# Fitting a minibinder to a 4Fe-4S dicluster protein

A cysteine flanked by glycines sits in a loop of the target, a bacterial 4Fe-4S dicluster domain-containing protein. A minibinder of 85 residues meets this loop and the surrounding surface, mainly through its first and fourth helices.

Target sequence: MEKAKPNTQRCKGCYYCVKACPKEAISISKEFNSKGYAVIKVDEEKCVGCGVCYTVCPDYVFELA

Starting binder: SKRHIMARHYLEVRDNYVNDDDPKTAEKAVDILVDSVVKELGGDYDVKKIKKEGKKAARKAVADGFTGKEAFAFGFNAIARLIMQ

Backbone model:
Amino acid sequence: MEKAKPNTQRCKGCYYCVKACPKEAISISKEFNSKGYAVIKVDEEKCVGCGVCYTVCPDYVFELA
Amino acid sequence: SKRHIMARHYLEVRDNYVNDDDPKTAEKAVDILVDSVVKELGGDYDVKKIKKEGKKAARKAVADGFTGKEAFAFGFNAIARLIMQ
Repeated sequence: MEKAKPNTQRCKGCYYCVKACPKEAISISKEFNSKGYAVIKVDEEKCVGCGVCYTVCPDYVFELA
Repeated sequence: SKRHIMARHYLEVRDNYVNDDDPKTAEKAVDILVDSVVKELGGDYDVKKIKKEGKKAARKAVADGFTGKEAFAFGFNAIARLIMQ
């Protein structure tokens, strides 16, 4: 995957991706999914496409290209 | 889970061994990361191959001008593809 594209409905708020991103491109948004979790958002201008967020997310929020 | 183990070790090794201003530290950090992850997972992994591919990815990222943490992230992705297959 070139840029991270989250399926935020799957997010359960573990936020490993936020800590793991080497560009700090992922942050906690003001939006909540149907399960009540504050979902993450991705700044595509900062994202370098390293794939770390996919690997660390236990809930498969990110797609593997 | 493997993802939790991978994430914990990635963050610990990154924070203790990777210097953004010295991108070559990313390559050495790959060796440390592989050893620590494989030790906890306890499986029968081809450690030499995993380290080689992780360092190759980190070196390429350094050559492409990425910072230490970015290069380490590319190295981590490469080793994760082998460990989690």

Every structure here is computed, and every outcome reflects a prediction about the interface rather than a measured affinity. Each candidate carries edits to the template, the best binder so far, which is initially the starting design.

## Helix 4 and the flanks of the interface

The first candidate carries A80F, replacing a helix 4 alanine that rests against target T55. With this edit, predicted binding weakens. The binder no longer takes up a reliable pose, perhaps because a rigid aromatic ring fits poorly where a methyl group sat.

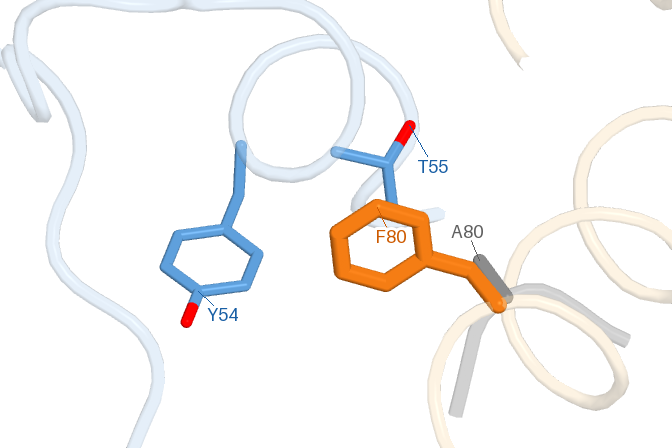
A80F beside target Y54 and T55, with the old side chain gray, the new one orange and target residues blue. In every panel, a dashed line is a polar contact in that particular model; the text follows the consensus of the predictions, so the two can differ.

H4I, R14L and E70W come together. In the template, H4 touches target Y16 and P58, R14 hydrogen-bonds to the backbone of target K19 and A20, and E70 lies against target P22 while forming a salt bridge with K23. Put simply, the trio is predicted to make the binder stick far less tightly. No dependable pose emerges. Lost polar anchors are a plausible cause, though no edit can be blamed individually.

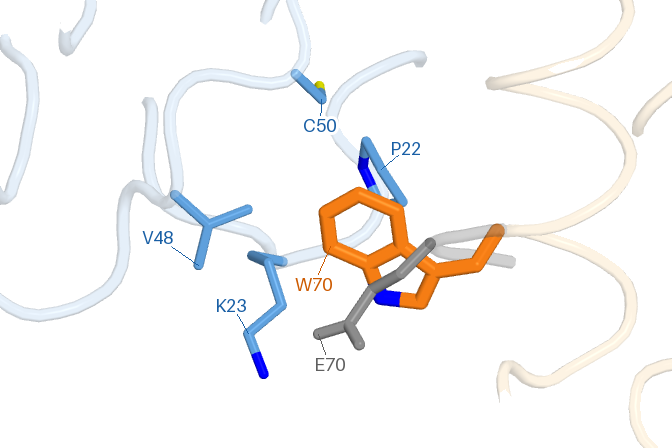
E70W with target P22, K23, V48 and C50.

The next candidate combines H4E, F66Y and F76M. Binder H4 meets target Y16 and P58, the loop residue F66 meets target V48, and F76 covers target V52, T55 and V56. Together, the edits yield a binder computed to be about equivalent to the template. E4 only grazes its neighbors, Y66 keeps its contact, and M76 retains only target T55. Binder A73 and M84 pick up target V52 and T55 respectively, which may compensate. The template stays.

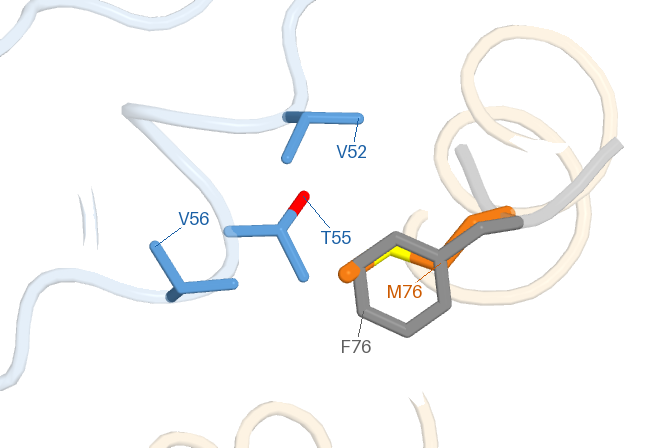
F76M with target V52, T55 and V56.

## The target backbone from V48 to Y60

R3M replaces a helix 1 arginine that hydrogen-bonds to the backbone of target Y54 and C57 and to the Y54 side chain, while lying against Y54 and Y60. Should this edit be made, recognition of the target is expected to deteriorate. M3 settles on target T55 and V56 instead; binder N77 gains a hydrogen bond to T55, and binder A80 loses contact. Methionine probably cannot replace the arginine's polar and aromatic contacts.

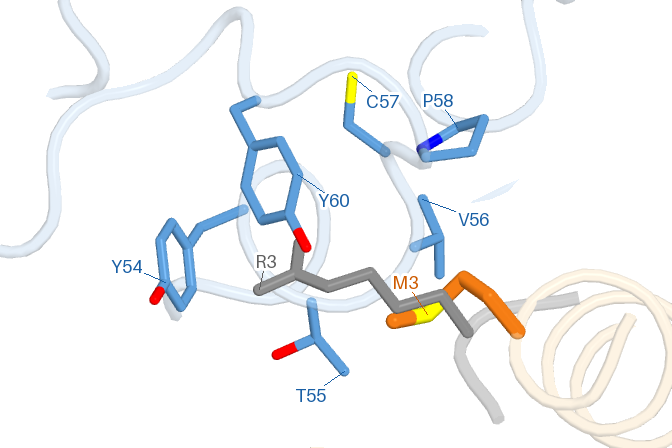
R3M with target Y54 through P58 and Y60.

N77Y replaces a helix 4 asparagine that touches target C50 and hydrogen-bonds to its backbone. With N77Y, modelled binding holds roughly steady. The tyrosine gives up that bond but spreads across target M1, C50, G51 and L64, so wider packing may offset the loss. The edit is not kept.

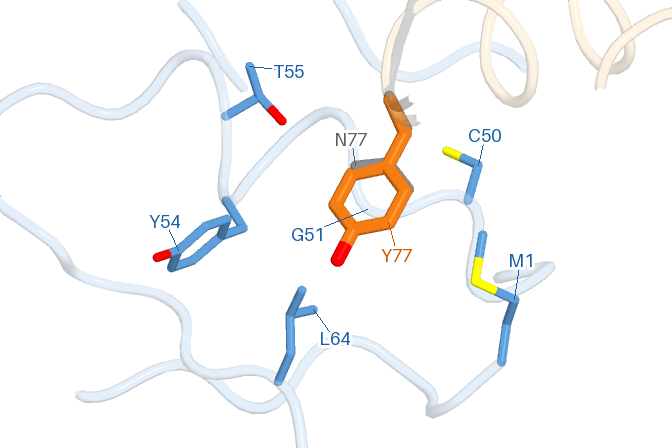
N77Y with target M1, C50, G51, Y54, T55 and L64.

A7I, F74I and A80L alter nonpolar contacts: A7 with target Y16 and V56, F74 with target V48 and C50, and A80 with target T55. In short, the binder is predicted to stick much as before, and the template stands. I7 and L80 keep the old partners, while I74 keeps only target C50. Binder E70 reaches target V48, and binder R3 shifts from target Y54 toward T55 and P58. Gains and losses appear to cancel.

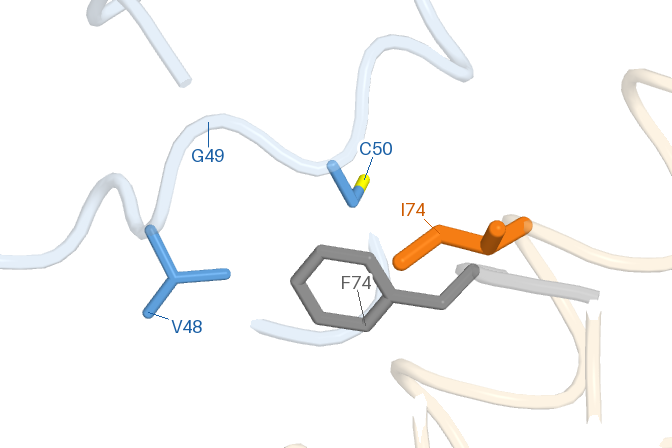
F74I with target V48, G49 and C50.

R3H, F74Y and N77T replace the arginine bonded to target Y54 and C57, the phenylalanine on target V48 and C50, and the asparagine bonded to target C50. Applied together, they yield a tighter predicted binder, which becomes the template. H3 nestles against target V56, C57, P58 and Y60. Y74 stays on target C50 and adds a hydrogen bond to the V48 backbone, while T77 preserves the bond to target C50 and touches G51. Hydroxyl groups plausibly suit this loop, whose glycines leave the backbone accessible, but the individual contributions are unresolved.

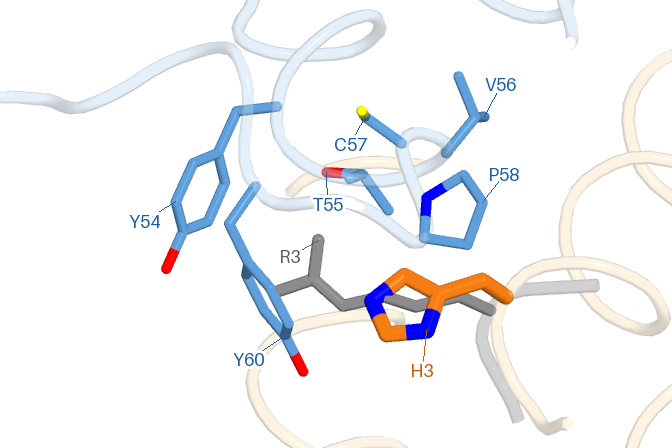
R3H with target Y54 through P58 and Y60.

## Around target P22 and across to the rim

A73M lengthens a helix 4 alanine that sits against target P22 and C50. Should it be made, modelled recognition will deteriorate. M73 keeps both partners and adds target V52, but binder Y10 loses V52 and its hydrogen bond to target A20, and binder F66 leaves target V48. The longer side chain seems to win its contact by displacing its neighbors.

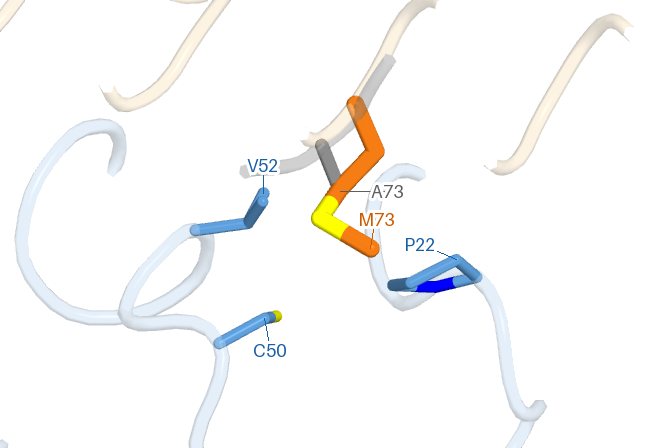
A73M with target P22, C50 and V52.

Another candidate joins A73M to H3W and F76Y. The template has A73 on target P22 and C50, H3 on target V56 through P58 and Y60, and F76 on target V52, T55 and V56. With these edits, predicted binding weakens sharply. The complex has no well-defined arrangement. Every replacement is larger than the original, so crowding is a reasonable guess.

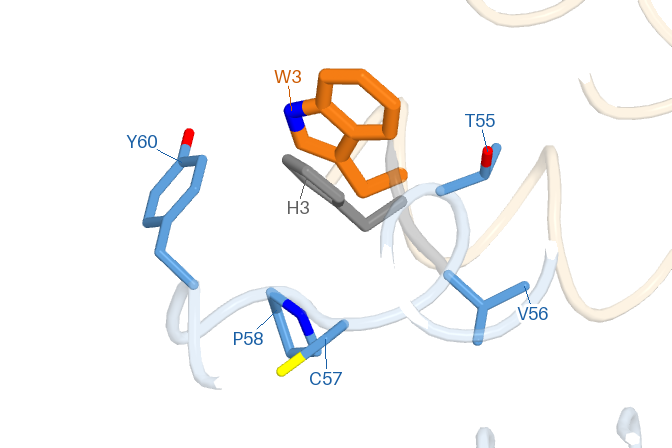
H3W, laid onto the earlier design's pose, with target T55 through P58 and Y60.

R14Y, A80Y and R81H put rings in place of R14, bonded to the target K19 backbone, A80, resting on target T55, and R81, which just brushes target M1. Put simply, the set is expected to make the binder stick much less tightly. The binder cannot be placed with confidence. A80Y resembles the unfavorable A80F, although removing the arginine at position 14 may also matter.

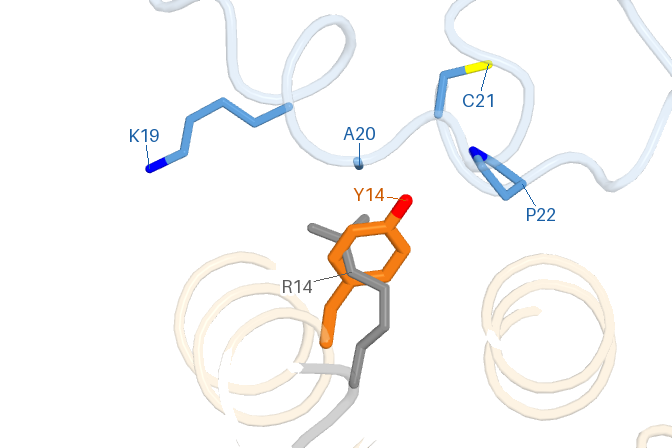
R14Y with target K19, A20, C21 and P22.

Next come L11I, F66Y and E70K. Binder L11 touches target K19 and A20, F66 touches target V48, and E70 meets target P22 and pairs with K23. These edits yield a far looser binder in the prediction. I11 keeps its contacts, but Y66 has no stable partner and binder T77 slips off target G51. K70 now holds a positive charge beside target K23. Turning attraction into repulsion is the likeliest cause, though it is not tested alone.

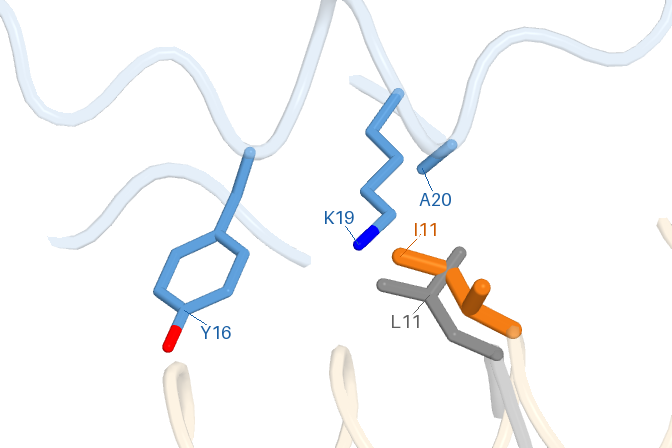
L11I with target Y16, K19 and A20.

## Helix 1 and the end of helix 4

A7M extends the helix 1 alanine that touches target Y16 and V56. Should this edit be made, recognition is predicted to continue essentially unaltered. M7 additionally reaches target K19 and A20, and binder T77 gains a bond to the target V52 backbone, but binder L11 loses A20. The methionine appears partly to take over surface already covered, and it is not retained.

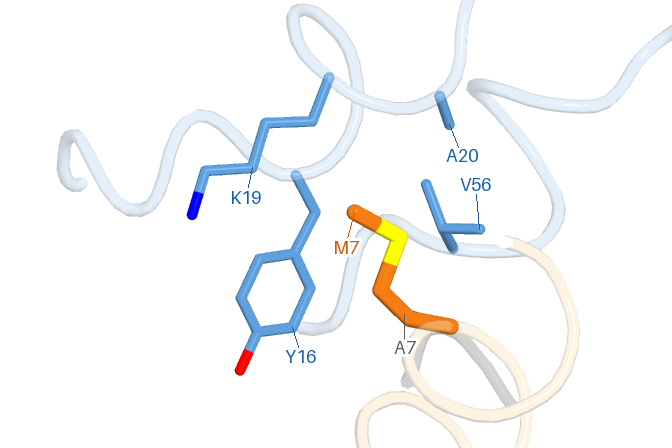
A7M with target Y16, K19, A20 and V56.

H3I, Y10T and R14V all fall in helix 1. H3 lies against target V56 through P58 and Y60, Y10 touches target A20 and V52 and bonds to the A20 backbone, and R14 bonds to the target K19 backbone. With this set, computed binding weakens greatly, and no trustworthy pose remains. Short, beta-branched side chains may fail to reach the target backbone, and several together may destabilize the helix.

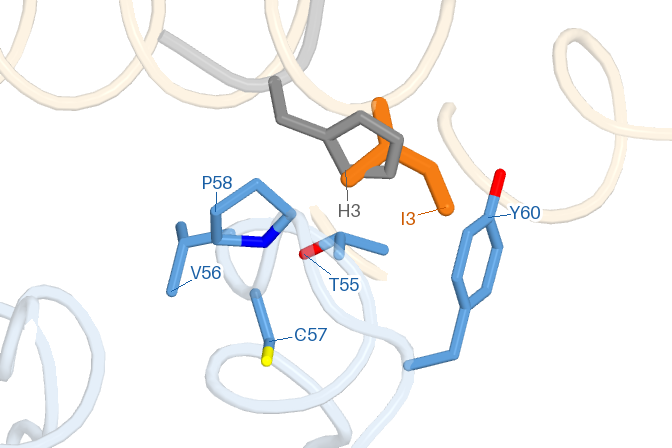
H3I with target T55 through P58 and Y60.

R81F replaces the arginine near the end of helix 4 that scarcely reaches target M1. In plain terms, the modelled binder sticks about as well as before. F81 finds target Y54 and binder R8 finds target Y16, while binder H3 loses target Y60. The exchange seems to offer no net benefit, and the template is unchanged.

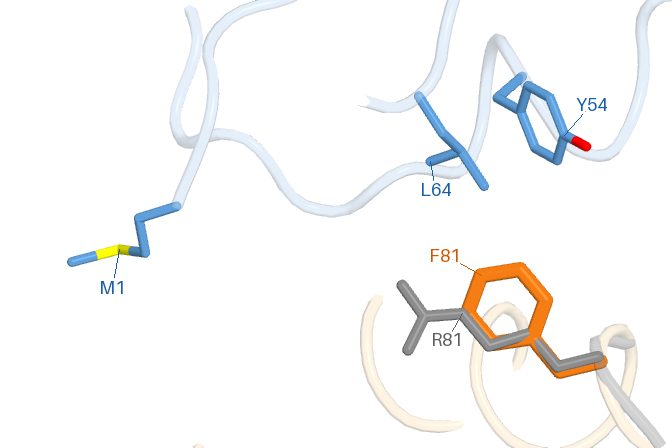
R81F with target M1, Y54 and L64.

H4I is now made alone, at a histidine that in this template touches only target Y16. The edit yields a tighter predicted binder and is carried forward. I4 contacts both Y16 and P58 of the target, suggesting that an aliphatic side chain fits well between their rings. The earlier loss with H4I, R14L and E70W therefore more likely reflects the other edits, although that template was different.

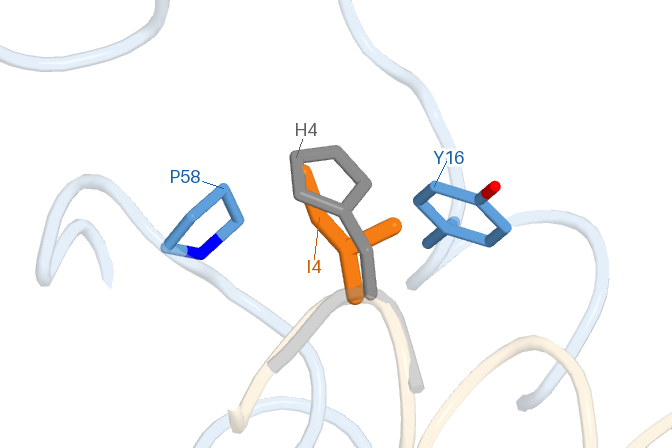
H4I with target Y16 and P58.

## Facing target G51 through V56

A7S, F76I and A80I surround the target helix bearing T55. A7 touches target Y16 and V56, F76 spans target V52, T55 and V56, and A80 meets target T55. Should these edits be made, recognition is expected to deteriorate. S7 adds a bond to the target V56 backbone and I80 adds target Y54, but I76 holds only target T55, and binder I4 loses target Y16. Binder A73, Y74 and T77 all gain contacts, so the contacts alone do not explain the decline.

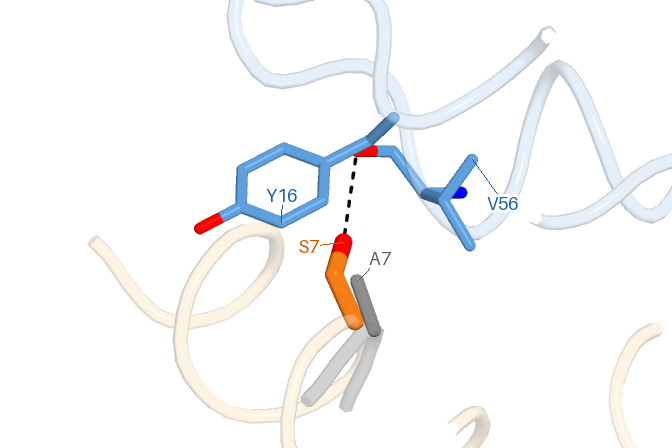
A7S with target Y16 and V56.

F76V shrinks the helix 4 side chain lying across target V52, T55 and V56. With F76V, predicted binding improves greatly, and this candidate becomes the template. V76 keeps target V52 and T55. Binder H3 now touches target Y54 and bonds to its backbone, and binder M6 reaches target T55, although I4 loses target Y16. Removing the ring may let helix 1 settle closer. Methionine and isoleucine brought no such gain here, but both lost target V52 and both came with other edits.

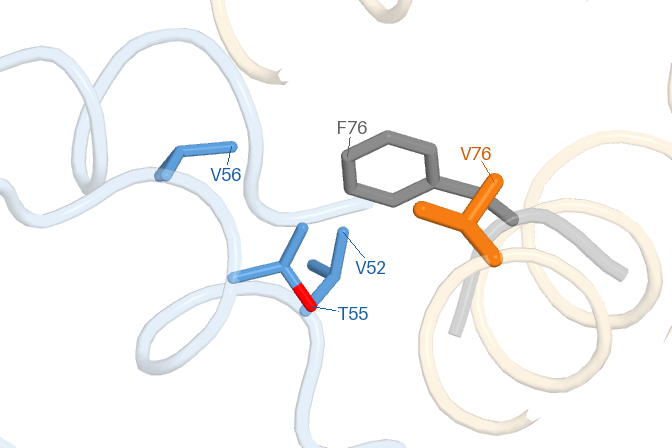
F76V with target V52, T55 and V56.

T77Y replaces a threonine that now hydrogen-bonds to the backbone of target C50 and V52 and touches G51 and L64. Put simply, the edit is predicted to make the binder stick less tightly. Y77 covers target M1, C50, G51, Y54 and L64, but the backbone bonds vanish and binder V76 loses target V52. Tyrosine matched asparagine in the starting design; here it probably has more hydrogen bonding to make up for.

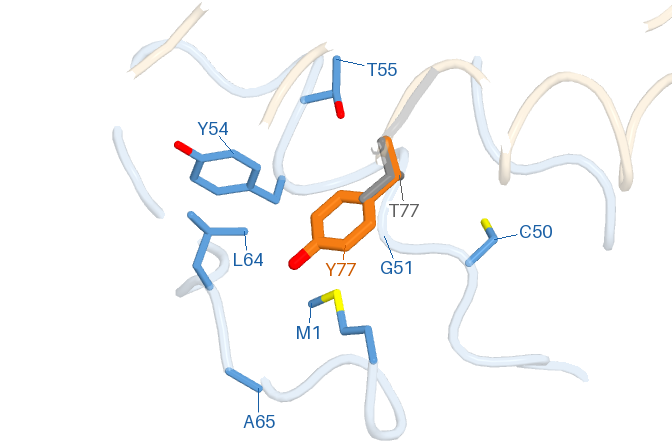
T77Y with target M1, C50, G51, Y54, T55, L64 and A65.

## The interface as a whole

The best design is the template produced by F76V. It carries R3H, H4I, F74Y, F76V and N77T, has a confidently modelled interface, and is predicted to bind far better than the starting design.

Final binder: SKHIIMARHYLEVRDNYVNDDDPKTAEKAVDILVDSVVKELGGDYDVKKIKKEGKKAARKAVADGFTGKEAFAYGVTAIARLIMQ

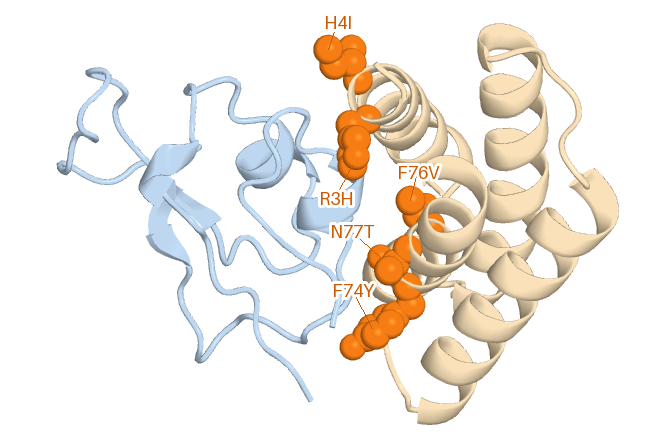
The final complex, with the target pale blue, the binder pale orange and side chains that differ from the start as orange spheres.

The predictions favor a binder that hydrogen-bonds to the target's backbone across the site. On helix 1, H3 engages target Y54, T55 and C57, while the long donors Y10 and R14 reach the stretch at target K19 and A20. On helix 4, the hydroxyls of Y74 and T77 engage target V48, C50 and V52. An acidic residue at binder position 70 complements target K23.

Between these anchors, the predictions favor compact nonpolar side chains: isoleucine at position 4 against target P58, valine at 76 against target V52 and T55, and alanine at 73. Positions 7 and 81 accept hydrophobic replacements without evident gain. The predictions disfavor aromatic rings at 80, methionine at 3 or 73, and tyrosine in place of T77. On the less direct evidence of combined edits, they also disfavor a positive charge at 70 and removal of the long donors at 10 and 14.